Designing a minibinder for an archaeal AAA family ATPase

The target, an AAA family ATPase from a Candidatus Woesearchaeota archaeon, possibly one domain of it: MVKIVFIRGAPAVGKTTITKELLQKLKKEHHLSCAYICEDDFRKQMQFKYKANDLIAHQNSVELIKTVILKLLELDNYDFVFIEGQFRYKPVLDKYAKFISENNFDSLLFQFELSLDKMRKRDAELRNTKSEDIEEVKSDVDAYTPKNAVIIKTKKPIDKTIKEILSELV

The starting binder, 64 residues long: MKEKKEKTKKMARELLKIAPDKDDQYTPVLEVLLLILQDGDVSDDILEMIVNYLEFLKEKFKKQ

The predicted pose of the binder on its target:
């Protein structure tokens, strides 16, 4: 049975880097196949074309991502489907939770946490998109932590973080 | 609408050829979008979202 894995976190907590490393390890060391959905790419198409505000862009991405997930599950070629993104807003995360519950899908939610000071340091080193308001996004993500979320503190070395996540998946 | 579907399929196939997809980041999603477009029951709203996503990726791949 395919497991749907949500990787949730604010910018600069390391979610993309850790997710890609995790996909490589699952494939190479465990011989498990994974599909990867970058929620940012789906969300940003609304901002690219329509200049939609952030909440509307997040809400609109849900329907297309659900459609992609359903087709991936229908193919049954994957052991895991990873969706990595901010999932900044409670109503958006609630839509995914309802989708999972209504279909009785097997799923896990990992919520990545890192201090604001460390997030700002990583953002300055890695990127020059400015961006955005890392503090506001972190505040919104942290303000709603689902009870079933597995909390991942990403201040520790990437190898230990990967081992922690793998212990929940395999 | 049929012509829009065929144009959109062509765009998805072209993106599959040029995707910087060493670790299969884009290929599973692009292949699934092609299958969704080949189905007869995709809604107008979903089709429009697929078009917008593919256009966004096309611009993103140009920057790489």
């Amino acid at each position: 049975m395919v497991k749907i894995v949500f990787i949730r976190g604010a910018p600069a907590v390391g979610k993309t880097t850790i997710t890609k490393e995790l996909l490589q390890k699952l494939k190479k060391e465990h011989h498990l196949s994974c599909a990867y959905i970058c929620e940012d790419d789906f969300r940003k198409q609304m901002q690219f074309k329509y200049k939609a505000n952030d909440l509307i862009a997040h809400q609109n991405s849900v329907e297309l991502i659900k459609t992609v997930i359903l087709k991936l599950l229908e193919l049954d070629n994957y052991d895991f489907v990873f969706i990595e993104g901010q999932f900044r807003y409670k109503p958006v995360l609630d839509k995914y939770a309802k989708f999972i519950s209504e279909n009785n899908f097997d799923s896990l939610l990992f919520q990545f946490e890192l201090s604001l000071d460390k997030m700002r340091k990583r953002d300055a080193e890695l990127r020059n998109t400015k961006s955005e308001d890392i503090e506001e996004v972190k505040s919104d993500v942290d303000a709603y932590t689902p009870k079933n979320a597995v909390i991942i503190k990403t201040k520790k070395p990437i190898d230990k973080t990967i081992k922690e996540i793998l212990s929940e998946l395999v | 609408m049929k012509e829009k579907k065929e144009k959109t399929k062509k765009m998805a196939r072209e993106l599959l050829k040029i995707a910087p997809d060493k670790d299969d980041q884009y290929t599973p999603v692009l292949e699934v979008l092609l299958l969704i477009l080949q189905d007869g029951d995709v809604s107008d709203d979903i089709l429009e979202m697929i078009v917008n996503y593919l256009e966004f990726l096309k611009e993103k791949f140009k920057k790489q």

The site spans several target helices and a strand, mixing hydrophobic residues such as F48, L64, V68 and L75 with charged ones such as K20, D41 and K71. The binder meets it mainly with helices 2 and 3. Nothing here is measured: every structure and every effect on binding is a model's prediction. Each step makes one substitution in the reference, the best design so far.

1. Q: Does N52Y leave the binder's affinity intact? A: No, predicted affinity drops. In helix 3, N52 rests against target Q45 and K49 and hydrogen-bonds to K49 and Y50. Tyrosine only leans on Y50, suggesting that a compact polar group suits this spot better than a bulky ring.

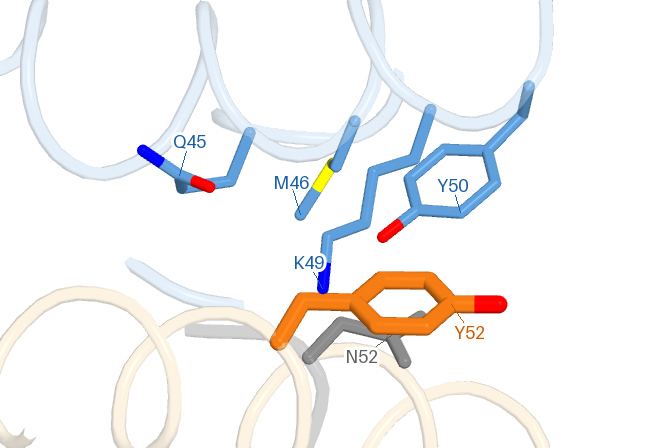
N52Y beside target Q45, K49 and Y50, with the old side chain gray, the new one orange and target residues blue. Here and below, any dashes link polar atoms that lie close in one sampled model; the text counts only contacts that most of the models share.

2. Q: Should we worry about D24E? A: No, predicted binding is about the same. The helix 2 aspartate forms a salt bridge with target K27, whereas the longer glutamate only grazes Q24 and K27. That bridge may be dispensable, or new contacts between binder Y26 and target D41 may compensate. The reference stays.

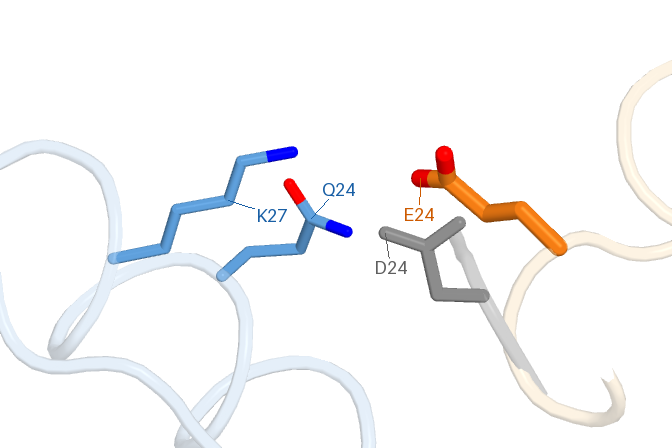
D24E with target Q24 and K27.

3. Q: Suppose L37A is introduced. What happens to binding? A: It is predicted to improve. Neither side chain at this helix 2 position touches the target steadily, so any benefit is presumably indirect. Binder D23 gains a salt bridge to target K20, and binder Y26 engages target D41, though the latter also happens in step 2 without a gain. L37A joins the reference.

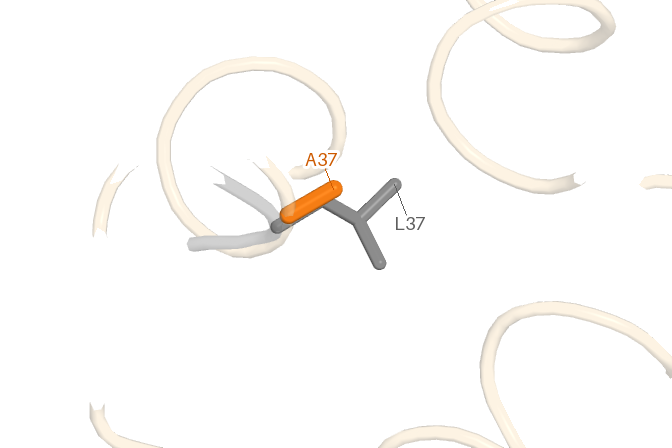
L37A, with no target residue near enough to draw.

4. Q: Does D39E gain or lose affinity against the reference? A: Neither, in the model. Both acids at this loop position pair with target K71. Glutamate also comes near the like-charged target E74, with no evident net cost. D39 stays.

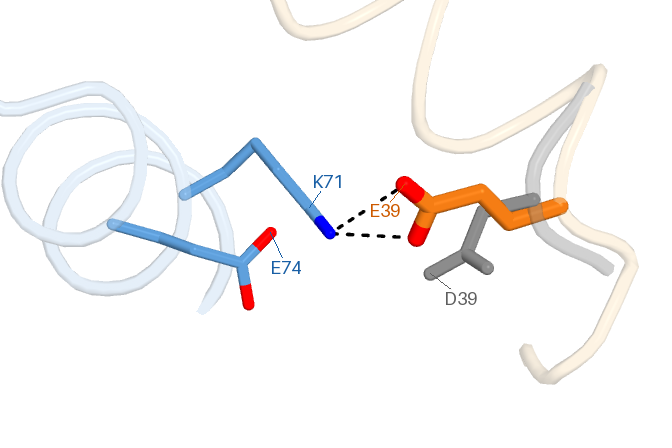
D39E with target K71 and E74.

5. Q: Is affinity preserved with Y26L? A: No, it is predicted to fall. Y26, in helix 2, lies against target D41 and hydrogen-bonds to it. Leucine touches target Y36 instead and has no hydroxyl to offer the carboxylate, which probably accounts for the loss.

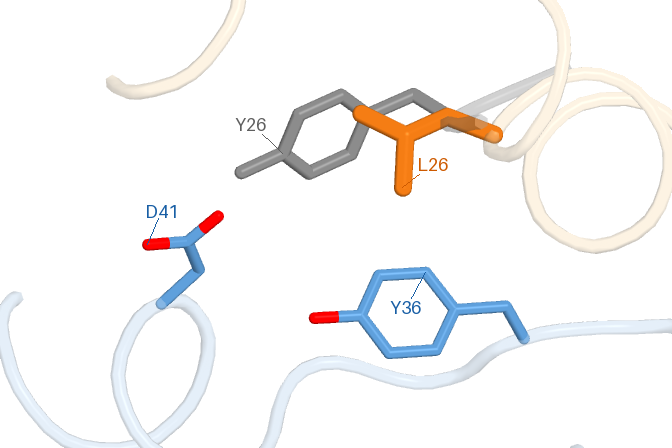
Y26L with target Y36 and D41.

6. Q: Is K60D a cause for concern? A: Yes, binding is predicted to worsen greatly. The helix 3 lysine forms a salt bridge with target D41, while aspartate finds no lasting partner. Binder Y26 also loses D41, and binder D23 loses target K20. Reversing the charge beside an acid probably unsettles more than a single pair.

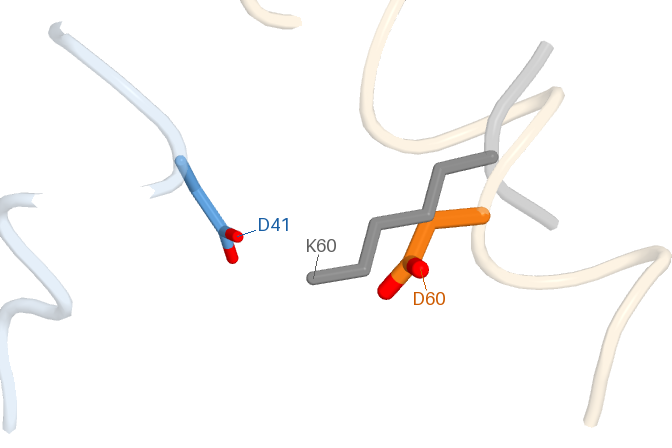
K60D with target D41.

7. Q: What would F56M do to binding? A: It would probably weaken it. From helix 3, the phenylalanine ring covers target D41, K44, Q45 and F48. Methionine keeps only D41. Both side chains are hydrophobic, so the ring's broad, flat shape seems to matter.

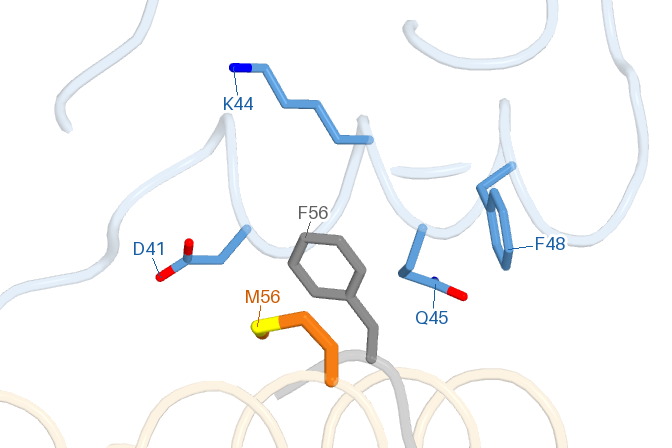
F56M with target D41, K44, Q45 and F48.

8. Q: Which way does M49H move affinity? A: Far down, the model predicts. M49, in helix 3, sits against target L64, while histidine turns to target M46 and F48. Binder E48 also loses its hydrogen bond to target Y50, and binder F56 its contact with F48. A rigid polar ring is probably a poor replacement for a flexible, oily chain here.

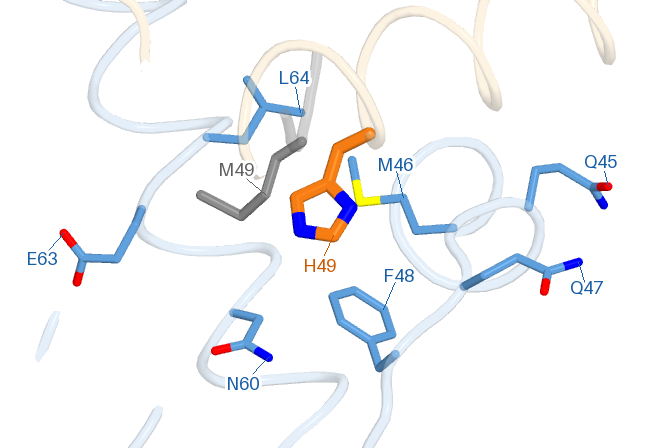
M49H with target M46, F48 and L64.

9. Q: Does affinity hold with L35E? A: No, predicted affinity drops sharply. The helix 2 leucine lies against target K71 and L75, and glutamate hardly reaches either. A nearby lysine does not guarantee a salt bridge: L35 seems to use the hydrocarbon stem of K71 as a hydrophobic surface.

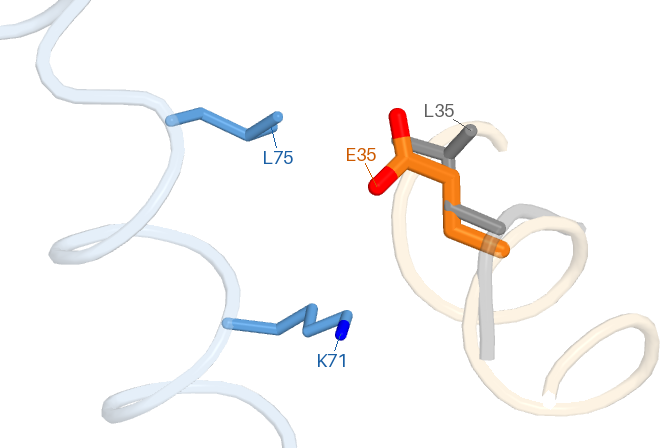
L35E with target K71 and L75.

10. Q: Should D39S make us uneasy? A: Yes, binding is predicted to worsen. Serine, short and neutral, gives up the loop's salt bridge to target K71 and makes no stable contact in return. Since glutamate is tolerated in step 4, the negative charge appears to matter more than the exact length.

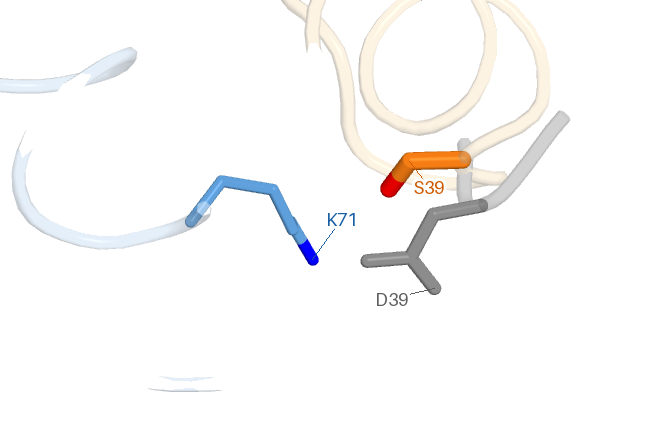
D39S with target K71.

11. Q: Suppose we make Q25D. How does binding respond? A: It would likely improve. Q25, in helix 2, rests against target K20 and Y36. Aspartate keeps Y36, adds target L23 and forms a salt bridge with K20, which binder D23 also engages. That charge pairing is a plausible source of the gain. Q25D is carried forward alongside L37A.

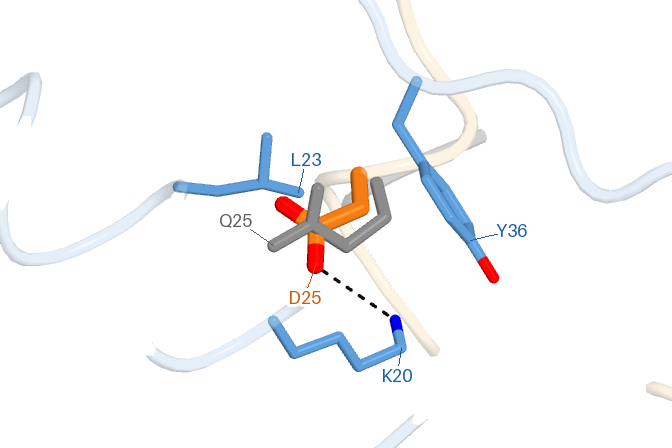
Q25D with target K20, L23 and Y36.

12. Q: Does I36T lose or gain affinity? A: It is predicted to lose affinity. The helix 2 isoleucine fits against target T67, V68 and K71, but the smaller, more polar threonine only brushes T67 and K71. The salt bridge from binder D39 to K71, absent from the current reference, returns but apparently cannot make up for the lost packing.

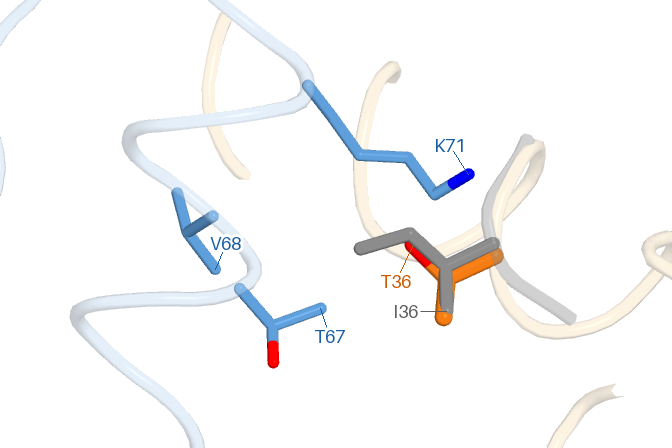
I36T with target T67, V68 and K71.

13. Q: Does P28K leave affinity intact? A: No, computed affinity falls. The helix 2 proline nestles against target A35 and Y78. Lysine keeps Y78 and hydrogen-bonds to the backbone of target C34, but leaves A35. Nearby, binder D23 loses target K20 and binder V29 loses target I37, so the long chain may disturb this end of the helix.

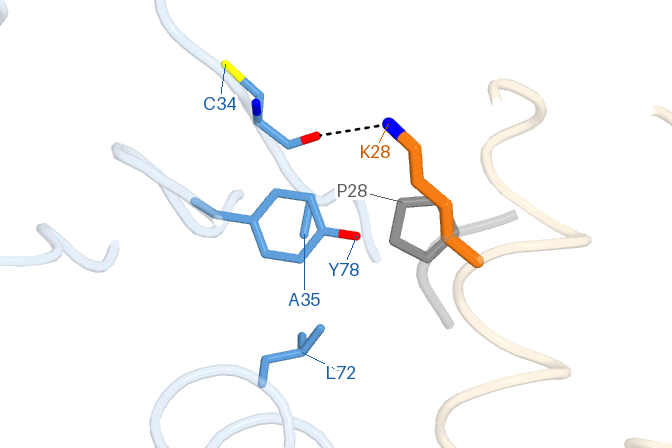
P28K with target C34, A35 and Y78.

14. Q: Is there reason to worry about V32N? A: Yes, it is predicted to fare far worse. The model cannot place this variant on the target with confidence, so its contacts are unknown. V32, in helix 2, sits against target V68, K71 and L72, and burying a polar amide among those largely hydrophobic surfaces would probably be costly.

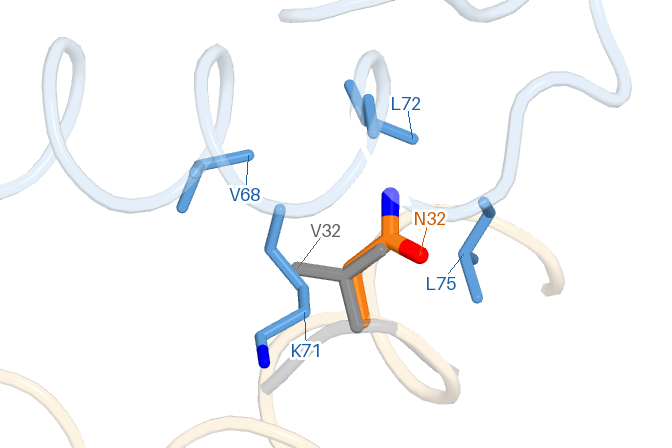
V32N laid onto the reference pose, with target V68, K71, L72 and L75.

15. Q: What would happen to binding with N52D? A: Probably little change at all. Aspartate keeps asparagine's contacts with target Q45, K49 and Y50, adding a salt bridge to K49 and a backbone hydrogen bond to Q45. Unlike tyrosine, it preserves the compact polar shape, but the contacts do not explain why the extra bonds bring no gain. N52 stays.

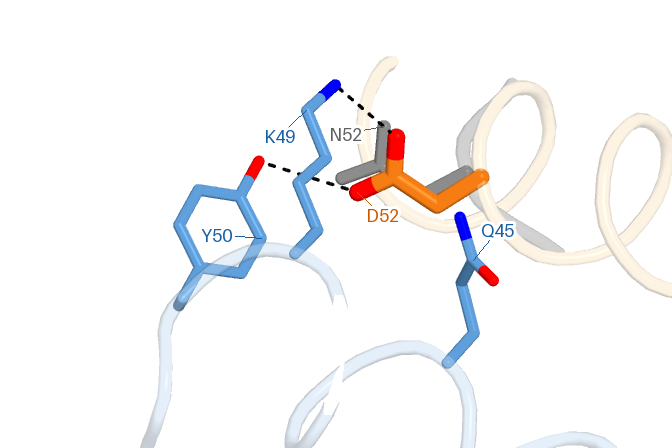
N52D with target Q45, K49 and Y50.

16. Q: Does V32A raise or lower affinity? A: Neither, by prediction. Alanine still touches target K71 and L72, and binder L33 picks up the contact with target V68 that alanine drops. Set beside step 14, this suggests that position 32 tolerates shrinking much better than polarity. The reference keeps V32.

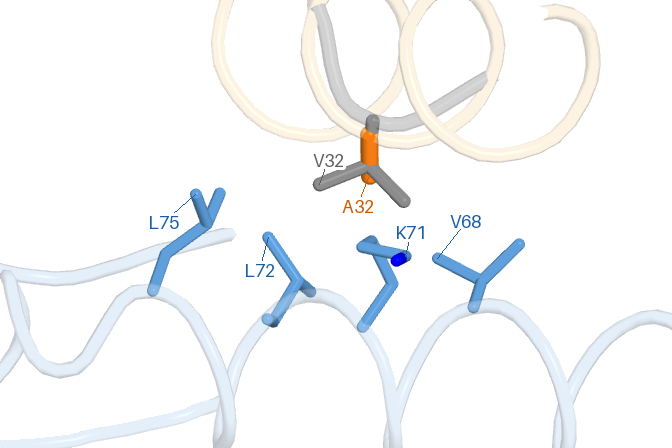
V32A with target V68, K71 and L72.

17. Q: Is affinity maintained with F56N? A: No, the predicted drop is large. Asparagine hydrogen-bonds to target D41, including its backbone, but gives up the ring's packing across target D41, K44, Q45 and F48. The new polar bonds seem a poor trade for that coverage.

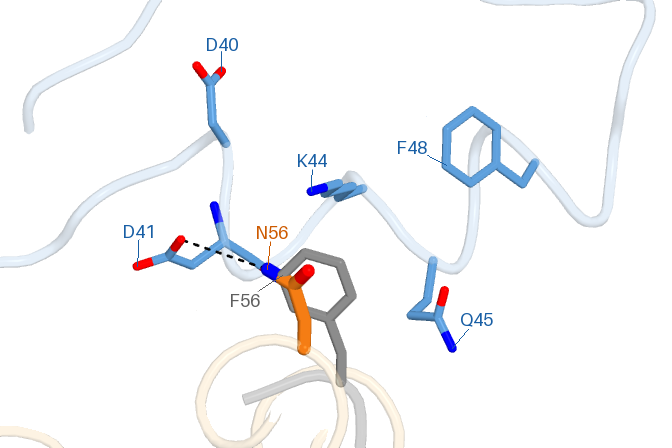
F56N with target D41, K44, Q45 and F48.

18. Q: Need we be wary of F56Y? A: No, predicted binding is about unchanged. Tyrosine still covers target D41, K44 and Q45, though it loses F48. Compared with methionine and asparagine, it supports the inference that this position needs an aromatic ring. F56 stays.

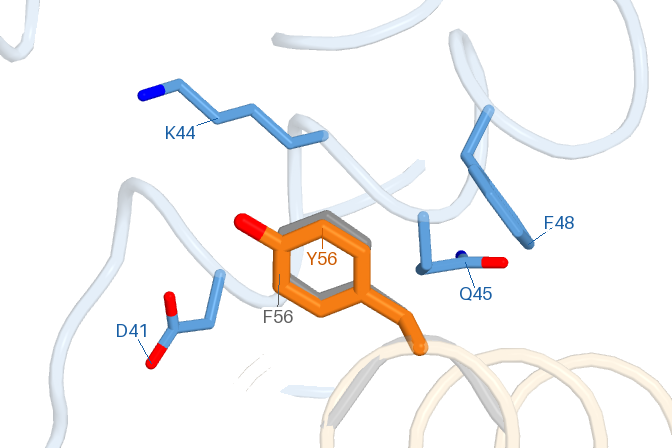
F56Y with target D41, K44, Q45 and F48.

19. Q: Suppose D23Q is introduced. What becomes of binding? A: It would probably weaken. The loop aspartate forms a salt bridge with target K20, whereas neutral glutamine makes no persistent contact. The neighboring binder D25 apparently does not make this charge redundant.

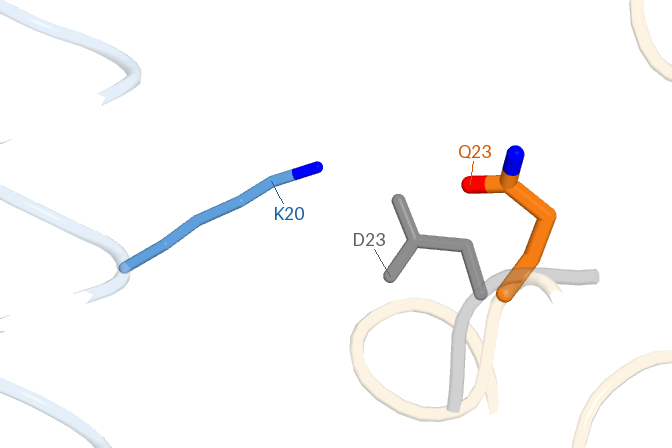
D23Q with target K20.

The best design comes from step 11 and carries L37A and Q25D. It is predicted to bind far better than the start, with a confidently modelled interface.

Its sequence: MKEKKEKTKKMARELLKIAPDKDDDYTPVLEVLLLIAQDGDVSDDILEMIVNYLEFLKEKFKKQ

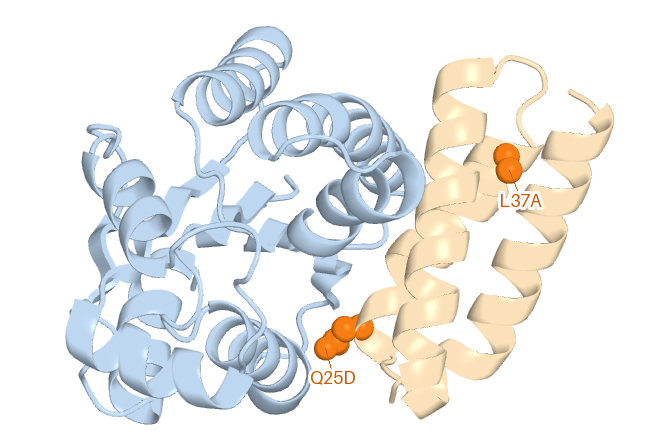
The final complex, target pale blue and binder pale orange, with the side chains that differ from the start as orange spheres.

What does this target want from a binder? Along helix 2, the predictions favor nonpolar side chains facing target V68, K71, L72 and L75: valine or alanine at 32, leucine at 35 and isoleucine at 36. Proline at 28 suits target A35 and Y78, and alanine is preferred over leucine at 37, away from the contact surface. On helix 3, they favor methionine at 49 against target L64, a compact polar residue at 52 near target K49 and Y50, and an aromatic ring at 56 across target D41, K44 and Q45.

Around that packing, the predictions favor acids at binder 23 and 25 for target K20, and binder Y26 and K60 for target D41. An acid at 39 does better than serine, although its bridge to target K71 is absent from the final model. They disfavor polar replacements at 32, 35, 36 and 49, lysine at 28, a bulky ring at 52, losing the ring at 56, and an acid at 60.